# Editing an antibody Fv against Saprospira CcmA

The target is CcmA, a Saprospira protein involved in cell shape determination: MEENKAIGAKDVCILAQGTIIEGSLETNANIRLEGEVHGTISCGGRLVMAPKSKVMGQINCKEMISEGESKGNVKASALVYLQASAQLKGDIDCERLQVEQGAIFNGQCTMPKDKA

The starting antibody Fv has these heavy and light chains: VH: EVQLQESGPSLVKPSQTLSLTCSVTGDSVTRRYWSWIRKFPGNKLEYMGYIWGNGKTYYHPSLKSRISITRDTSKNQYYLQLNSVTTEDTATYYCASGIKGVWGAGTTVTVSS VL: DIVLTQSPATLSVTPGDSVSLSCRASQSVSYSLHWYQQKSHESPRLLIKYADTLNSGIPSRFSGSGSGTDFTLSINSVETEDFGMYFCQQSTWDSVTFGGGTKLEIK

The two are predicted to dock like this:
């Protein structure tokens, strides 16, 4: 596989455990969230939620990989992956949903239909 | 803590533009999002729109053709402009912090000839 | 347009009673339903966010429940300071609407 050393790879915004944001977070980068966000996350790439992370509000991203807790709606253009410790209360709009045994998803998932 | 105060005219004639100011203390208009909401006679609430800390706006579809929400970061204020008002726009207007759920005291605007 | 219907329109109670206020949505809002209190001549105060999360500084006698289309605000042992209007509000994606309100008044 091509080495992942290409110039222009997306940066990662890391929000350490203990960080609390009240407001919006908008970036073209990937996000690793270990803290809490109360509001809206809009990331142009992958949102990774660590096991103790929390989001209360809306998430817009390309991919979401979660071990944390979220309440609110998620719109992802590609994958939402809820790992074993994840909890999500809300609706998901995504291309693919993967849910590991142990994860909690309470809501509705909408995926695009194949249309002419 | 966060405080919001509306100001502007209490009387506006039909077809004119309603302009209101929200002065914010205890937080910056460059953070979070900031809303305008109105309460009609009879206690009906209508969410008019908001402005994000980065300047992006959202407007309720029924108002989109005549509403504008702007801000002045140096004065820590944000503004409502509602064009072509009619008597149906008579209401108490509130500014509010969207995330914190804190509202101003409200200002009553009457639209009458 | 998502319509929120609150019932009852008026609820008359004695301090110490426990009450429940209803908000029904015309279509699912999932957990994106919030409760506000507005007393006479005051601005609205956020009580409950995202259906069941108590806002900071709000007494624990207030609680919220529900999801989807049916939501309840409960007040355990109403105090004299609790009389006033209660509104539900939904915020799904870019849509924000309010219910018509329930007036909680002294019997």
């Amino acid at each position: 596989m091509e080495e992942n050393k290409a110039i222009g790879a997306k940066d990662v915004c890391i929000l350490a455990q203990g960080t609390i944001i009240e407001g919006s977070l908008e970036t073209n980068a990937n996000i690793r969230l270990e803290g809490e966000v109360h509001g809206t996350i809009s990331c142009g790439g992958r949102l990774v939620m660590a096991p103790k992370s929390k989001v209360m509000g809306q998430i817009n991203c390309k991919e979401m990989i979660s071990e944390g807790e979220s309440k609110g709606n998620v719109k992802a253009s590609a994958l939402v992956y809820l790992q074993a410790s994840a909890q999500l209360k809300g609706d998901i709009d995504c291309e693919r949903l993967q849910v590991e045994q142990g994860a909690i998803f309470n809501g509705q998932c909408t995926m695009p239909k194949d249309k002419a | 803590e966060v405080q919001l105060q509306e100001s502007g005219p209490s009387l506006v004639k039909p077809s004119q533009t309603l302009s209101l100011t929200c002065s914010v203390t205890g937080d910056s208009v460059t953070r979070r999002y900031w809303s305008w909401i109105r309460k009609f006679p009879g206690n009906k609430l209508e969410y008019m729109g908001y402005i994000w800390g980065n300047g992006k706006t959202y407007y309720h579809p029924s108002l989109k053709s005549r509403i504008s929400i702007t801000r002045d970061t140096s004065k820590n204020q944000y503004y409502l402009q509602l064009n072509s008002v009619t008597t149906e726009d008579t209401a108490t207007y509130y500014c509010a912090s969207g995330i914190k759920g804190v509202w101003g005291a409200g200002t009553t605007v009457t639209v009458s000839s | 347009d998502i319509v929120l219907t609150q019932s009852p329109a008026t609820l008359s109670v004695t301090p110490g009673d426990s009450v429940s206020l209803s908000c029904r949505a015309s279509q699912s809002v999932s957990y994106s339903l919030h409760w506000y209190q507005q007393k006479s001549h005051e601005s609205p105060r956020l009580l409950i966010k995202y259906a069941d999360t108590l806002n900071s500084g709000i007494p624990s006698r207030f609680s919220g429940s529900g999801s989807g289309t049916d939501f309840t605000l409960s007040i355990n042992s109403v105090e004299t300071e609790d009389f006033g209007m209660y509104f539900c509000q939904q915020s799904t994606w870019d849509s924000v609407t309010f219910g018509g309100g329930t007036k909680l008044e002294i019997k």

The site on CcmA consists mostly of strands and their adjoining loops. It offers acidic side chains (Glu22, Glu26, Asp91, Asp93), lysines (Lys71, Lys75, Lys89), neutral polar groups such as Ser24 and Asn73, and a stretch where Met56 adjoins Gly57.

Residues are numbered sequentially along each chain, without an antibody numbering scheme. All structures and binding effects here come from computation, and none is an experimental measurement.

## Candidate 1: heavy I99L

The edit swaps Ile99 in CDR-H3 for its isomer. The starting Fv has no reliable modelled placement on CcmA, so the old contacts are unknown. Computed binding stays about level, and the parent sequence is kept. Moving the side chain's branch point leaves the placement unresolved.

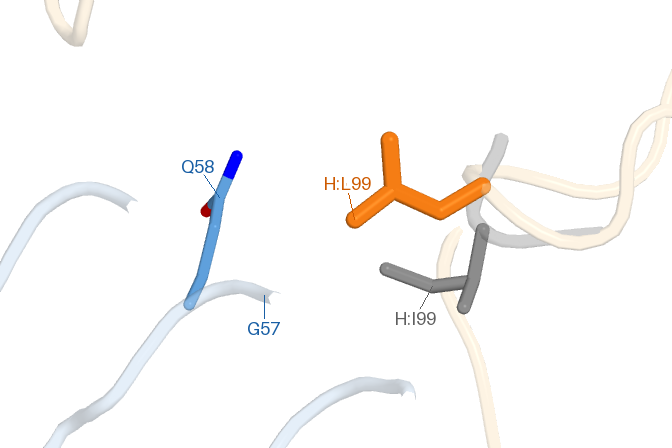
Heavy I99L is overlaid near target Gly57 and Gln58, with the old side chain gray, the new one orange and target residues blue. Only one of the repeated predictions is pictured each time, with dashes for its possible hydrogen bonds; only those that persist from model to model count as bonds in the text.

## Candidate 2: heavy G98S and K100Q

These CDR-H3 edits add a hydroxyl and remove a positive charge at positions with no known partners. The prediction is essentially unchanged, and neither edit is retained. The geometry remains too uncertain to interpret.

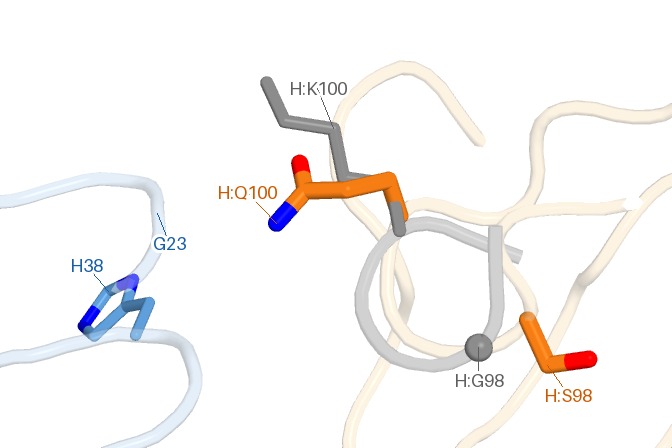
Heavy G98S and K100Q are overlaid near target Gly23 and His38.

## Candidate 3: light Y31D and S32V

In CDR-L1, an acid replaces Tyr31 and a branched hydrophobe replaces Ser32, neither of which has assignable contacts. The candidate underperforms in silico and is dropped. No dependable structure explains why.

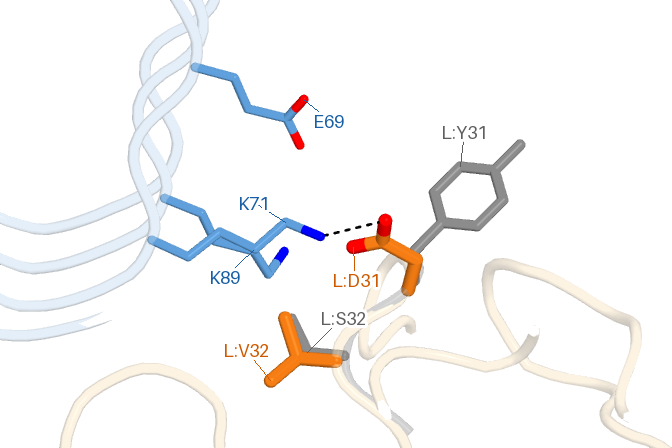
Light Y31D and S32V are overlaid beside target Glu69, Lys71 and Lys89.

## Candidate 4: light Y50E and D52Y

A ring and an acid effectively trade places in CDR-L2, whose contacts are still undefined. Computed binding goes down, so the parent sequence stands. The orientation on CcmA stays uncertain, as does the cause.

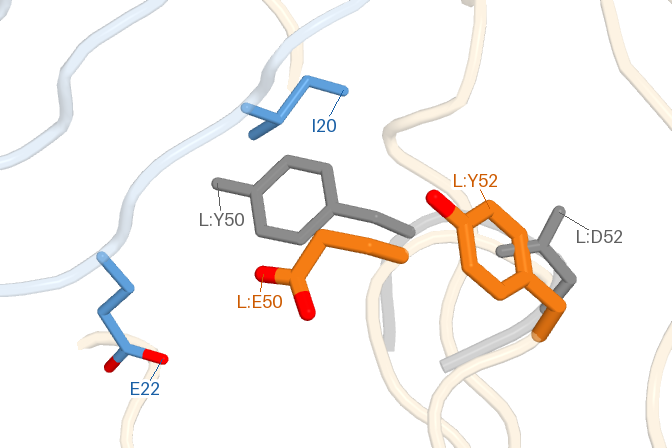
Light Y50E and D52Y are overlaid near target Ile20 and Glu22.

## Candidate 5: light K49R

Framework Lys49, with no established partner, becomes arginine. The candidate roughly ties with the parent sequence and is set aside. The edit conserves charge and brings no clearer binding mode.

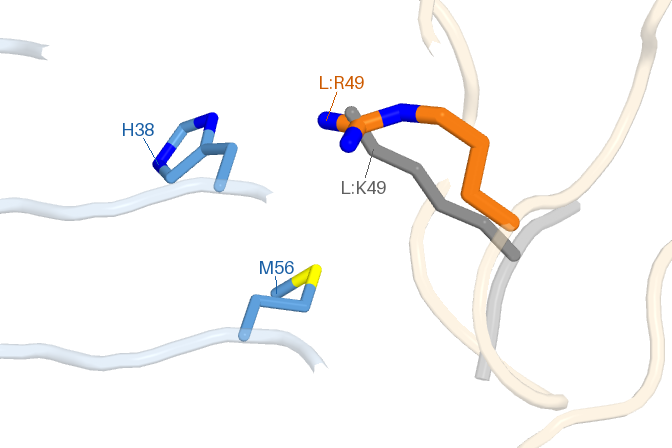
Light K49R appears with target His38 and Met56.

## Candidate 6: heavy N54R and G98S

Asn54 in CDR-H2 becomes arginine and Gly98 in CDR-H3 becomes serine, with no known contacts for either old residue. The candidate comes out ahead in the prediction, and both edits enter the parent sequence.

The complex now has a defined geometry. Heavy Arg54 lies against target Glu26 and forms a salt bridge with it, while heavy Ser98 makes no lasting contact with CcmA. Charge pairing is a plausible reason for the gain, although N54R is not tested alone.

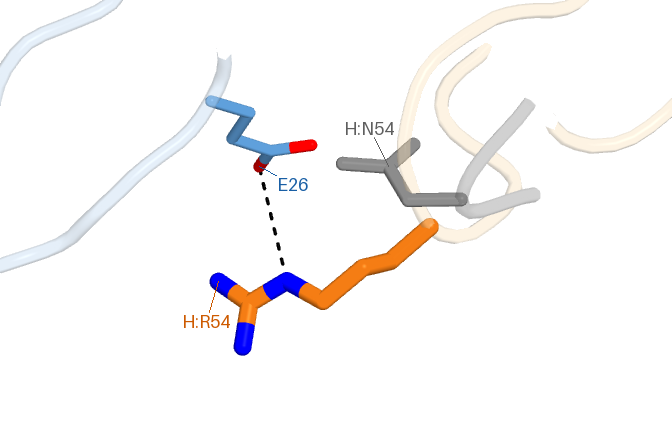
Heavy N54R is overlaid beside target Glu26.

## Candidate 7: heavy I99H and light T53F

Heavy Ile99 rests against target Gly23. Light Thr53, in CDR-L2, contacts target Met56 and hydrogen-bonds to Lys71. Changing them to histidine and phenylalanine is predicted to destabilize the complex, and the pair is dropped.

The new contacts cannot be trusted. Phenylalanine lacks threonine's hydrogen-bonding hydroxyl and histidine is more polar than isoleucine, so either edit could be responsible.

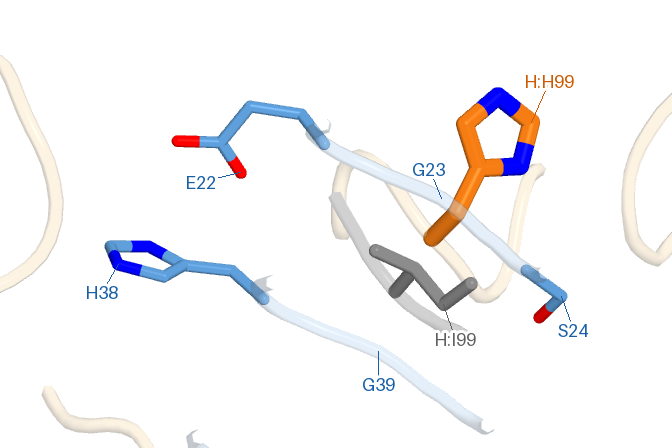
Heavy I99H is shown among target Glu22, Gly23, Ser24 and His38.

## Candidate 8: light S32L and Y50G

Light Ser32, which only grazes target Asn73, grows to leucine. Light Tyr50, which covers target Met56, Gly57 and Lys71, shrinks to glycine. Computed binding goes down sharply, and the parent sequence is kept.

The Fv loses its defined placement. Removing the ring probably leaves a gap over the target's methionine and glycine, though crowding by leucine may contribute.

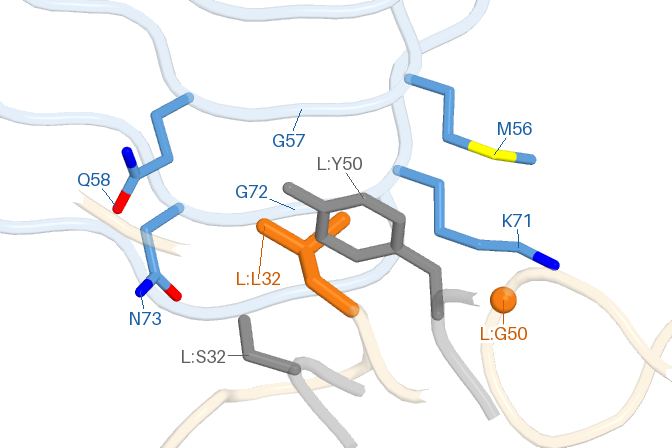
Light S32L and Y50G appear with target Met56, Gly57, Lys71 and Asn73.

## Candidate 9: heavy Y33H and light S30E

Heavy Tyr33 in CDR-H1 leans on target Thr40 and hydrogen-bonds to it, while light Ser30 in CDR-L1 hydrogen-bonds to target Asp91. With histidine and glutamate in their places, the candidate comes out far behind in the prediction and is discarded.

No reliable arrangement remains. The glutamate may repel Asp91, and the shorter histidine may fail to reach Thr40.

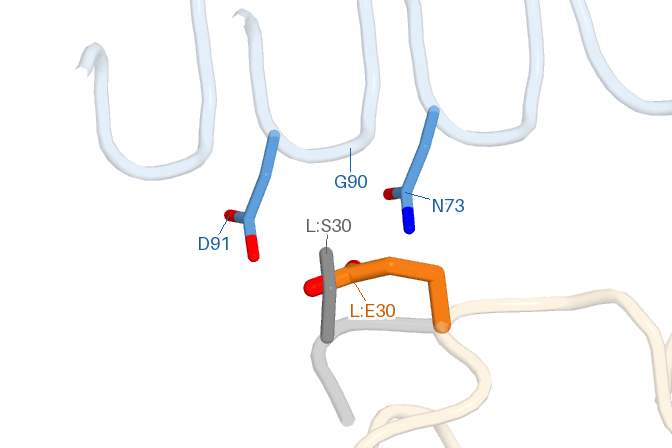
Light S30E is shown beside target Asn73, Gly90 and Asp91.

## Candidate 10: light Y31R and S32N

Arginine replaces light Tyr31, which lies along target Lys89, and asparagine replaces light Ser32 at the edge of target Asn73. This candidate underperforms by a wide margin in silico and is not kept.

Its contacts are unresolved. Trading a ring for a positive charge beside a lysine is plausibly costly, but the effect of S32N cannot be separated.

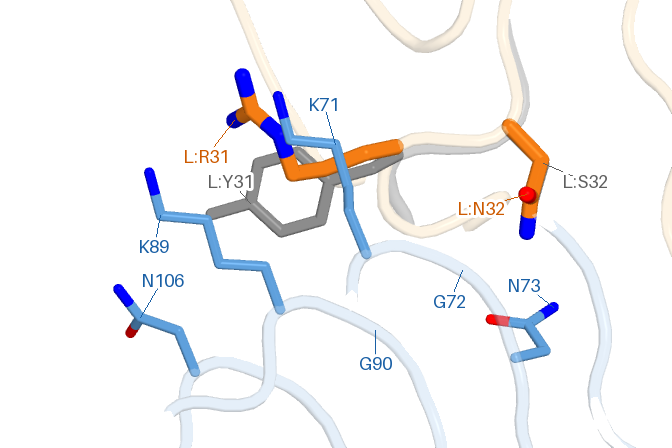
Light Y31R and S32N are overlaid near target Lys71, Asn73, Lys89 and Asn106.

## Candidate 11: heavy K56M and light S32G

Heavy Lys56 in CDR-H2, a salt-bridge partner of target Glu26, becomes methionine. Light Ser32, brushing target Asn73, becomes glycine. Computed binding falls, leaving the parent sequence in place.

The resulting geometry is uncertain. Methionine has roughly lysine's shape without its charge, so the missing salt bridge is a likely cost, though glycine could also loosen CDR-L1.

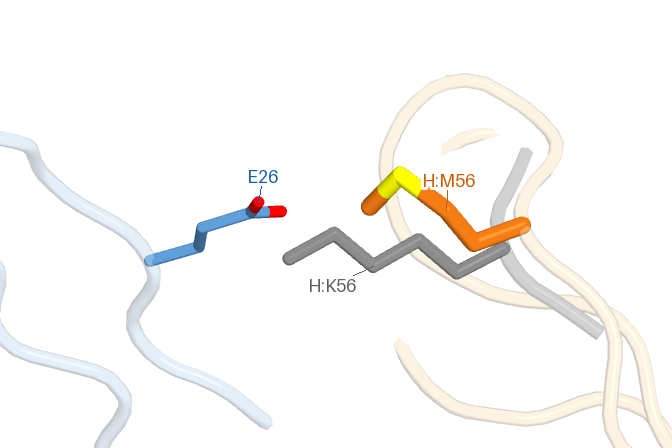
Heavy K56M is overlaid next to target Glu26.

## Candidate 12: light Y31Q

A single edit puts glutamine where light Tyr31 meets target Lys89. It is predicted to destabilize the complex greatly and is rejected.

No new contacts can be assigned, but here the loss belongs to one position. Aspartate, arginine and glutamine at this spot all accompany poorer predictions, which suggests that the aromatic ring matters, perhaps as a flat surface for the lysine's hydrocarbon stem.

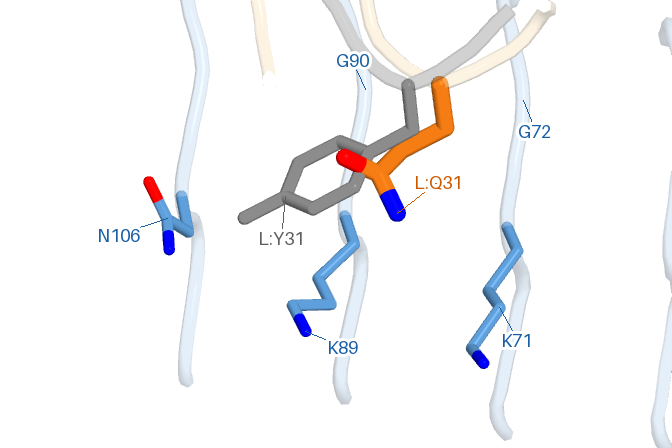
Light Y31Q appears with target Lys71, Lys89 and Asn106.

## Candidate 13: light T92N

Light Thr92 in CDR-L3, in marginal contact with target Gln58, becomes asparagine. Computed binding goes up markedly, and the edit joins the parent sequence.

Light Asn92 hydrogen-bonds to target Asn73, a natural pairing because each amide can both donate and accept. Elsewhere, light Trp93 gains contact with target Asp91 and Asp93, and heavy Trp52 with target Thr40. The benefit may therefore combine a local bond with better seating of both chains.

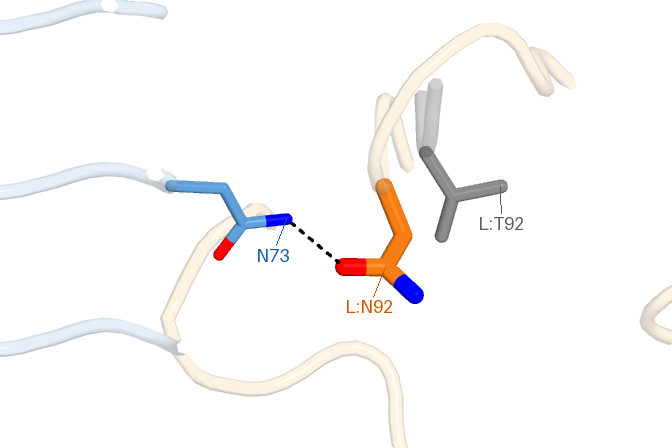
Light T92N is shown with target Asn73.

## Candidate 14: heavy R31N and K100Q

Heavy Arg31 in CDR-H1 makes backbone hydrogen bonds with target Ser24, and heavy Lys100 forms a salt bridge with target Glu22. Both become neutral amides. The candidate outperforms the parent sequence in silico and takes its place.

Heavy Asn31 keeps the backbone-to-backbone bond with Ser24, and heavy Gln100 hydrogen-bonds to the backbone of target His38. The salt bridge disappears, as does the contact between heavy Ile99 and target Gly23, so the contacts do not readily explain the gain. K100Q also appears in the neutral candidate 2, and neither edit can be credited alone.

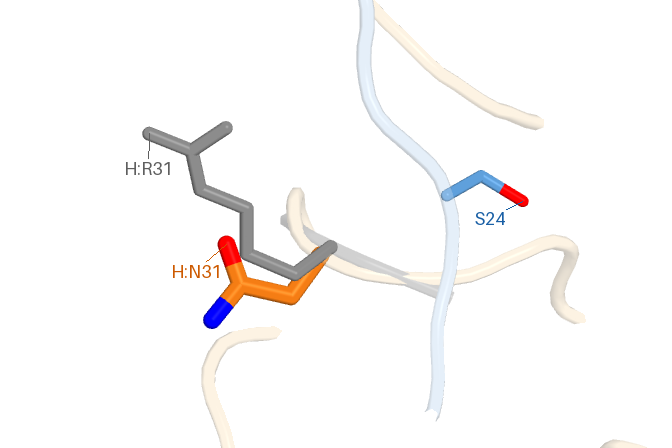
Heavy R31N is shown beside target Ser24.

## Candidate 15: light S30T and Y50N

Light Ser30, hydrogen-bonded to both the backbone and side chain of target Asp91, becomes threonine. Light Tyr50, spread over target Met56, Gly57, Lys71 and Gly72, becomes asparagine. The pair falls far behind in the prediction and is dropped.

The binding mode becomes unclear. Asparagine is probably too small to replace the ring, and threonine's extra methyl could disturb the bonds to Asp91.

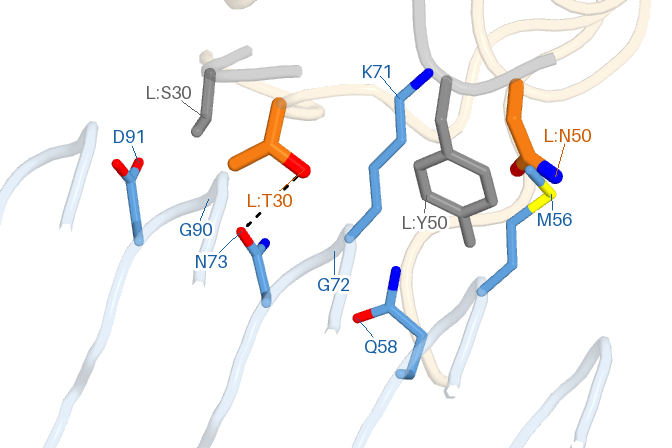
Light S30T and Y50N appear among target Met56, Lys71, Gly72 and Asp91.

## Candidate 16: light Y50E and W93S

Glutamate replaces light Tyr50 over the target's Met56 patch. Serine replaces light Trp93 in CDR-L3, which spans target Gln58, Asn73, Val74, Lys75, Asp91 and Asp93. Computed binding drops steeply, and the parent sequence stays.

No trustworthy placement survives. Losing both broad aromatic surfaces is the likely cause, with the share of each unknown.

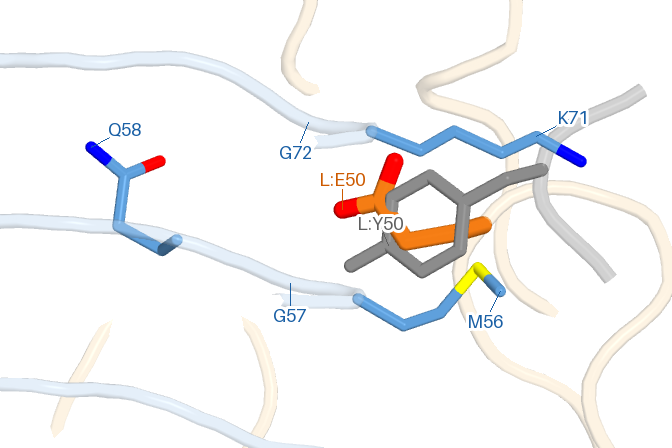
Light Y50E is shown with target Met56, Gly57, Gln58, Lys71 and Gly72.

## The resulting design

Candidate 14 is the best overall and comes out far ahead of the starting Fv in the prediction, with a confidently modelled interface. It carries heavy R31N, N54R, G98S and K100Q, together with light T92N.

Its sequence is: VH: EVQLQESGPSLVKPSQTLSLTCSVTGDSVTNRYWSWIRKFPGNKLEYMGYIWGRGKTYYHPSLKSRISITRDTSKNQYYLQLNSVTTEDTATYYCASSIQGVWGAGTTVTVSS VL: DIVLTQSPATLSVTPGDSVSLSCRASQSVSYSLHWYQQKSHESPRLLIKYADTLNSGIPSRFSGSGSGTDFTLSINSVETEDFGMYFCQQSNWDSVTFGGGTKLEIK

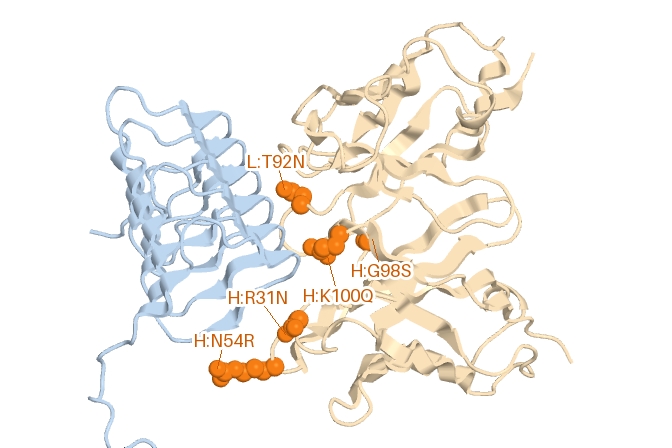
The final complex shows CcmA in pale blue and the Fv in pale orange, with side chains that differ from the start as orange spheres.

## What CcmA wants from a binder

On the light chain, the predictions favor aromatic surfaces flanked by short hydrogen-bonding groups. The clearest evidence, from single edits, supports Tyr31 against target Lys89 and Asn92 opposite target Asn73. Paired edits suggest keeping Tyr50 over target Met56, a broad ring at Trp93 and small hydroxyl side chains at Ser30 and Thr53. In the final model, light Asp52 also pairs with target Lys71 and Lys89.

On the heavy chain, the favored design sets positively charged Arg54 and Lys56 beside target Glu26, aromatic Tyr33 on target Thr40, and neutral amides at positions 31 and 100. These preferences all rest on paired edits.

The predictions argue against replacing the light chain's interface rings with small, polar or charged side chains. More tentatively, they disfavor placing an acid beside target Asp91 or removing the positive charge at heavy position 56.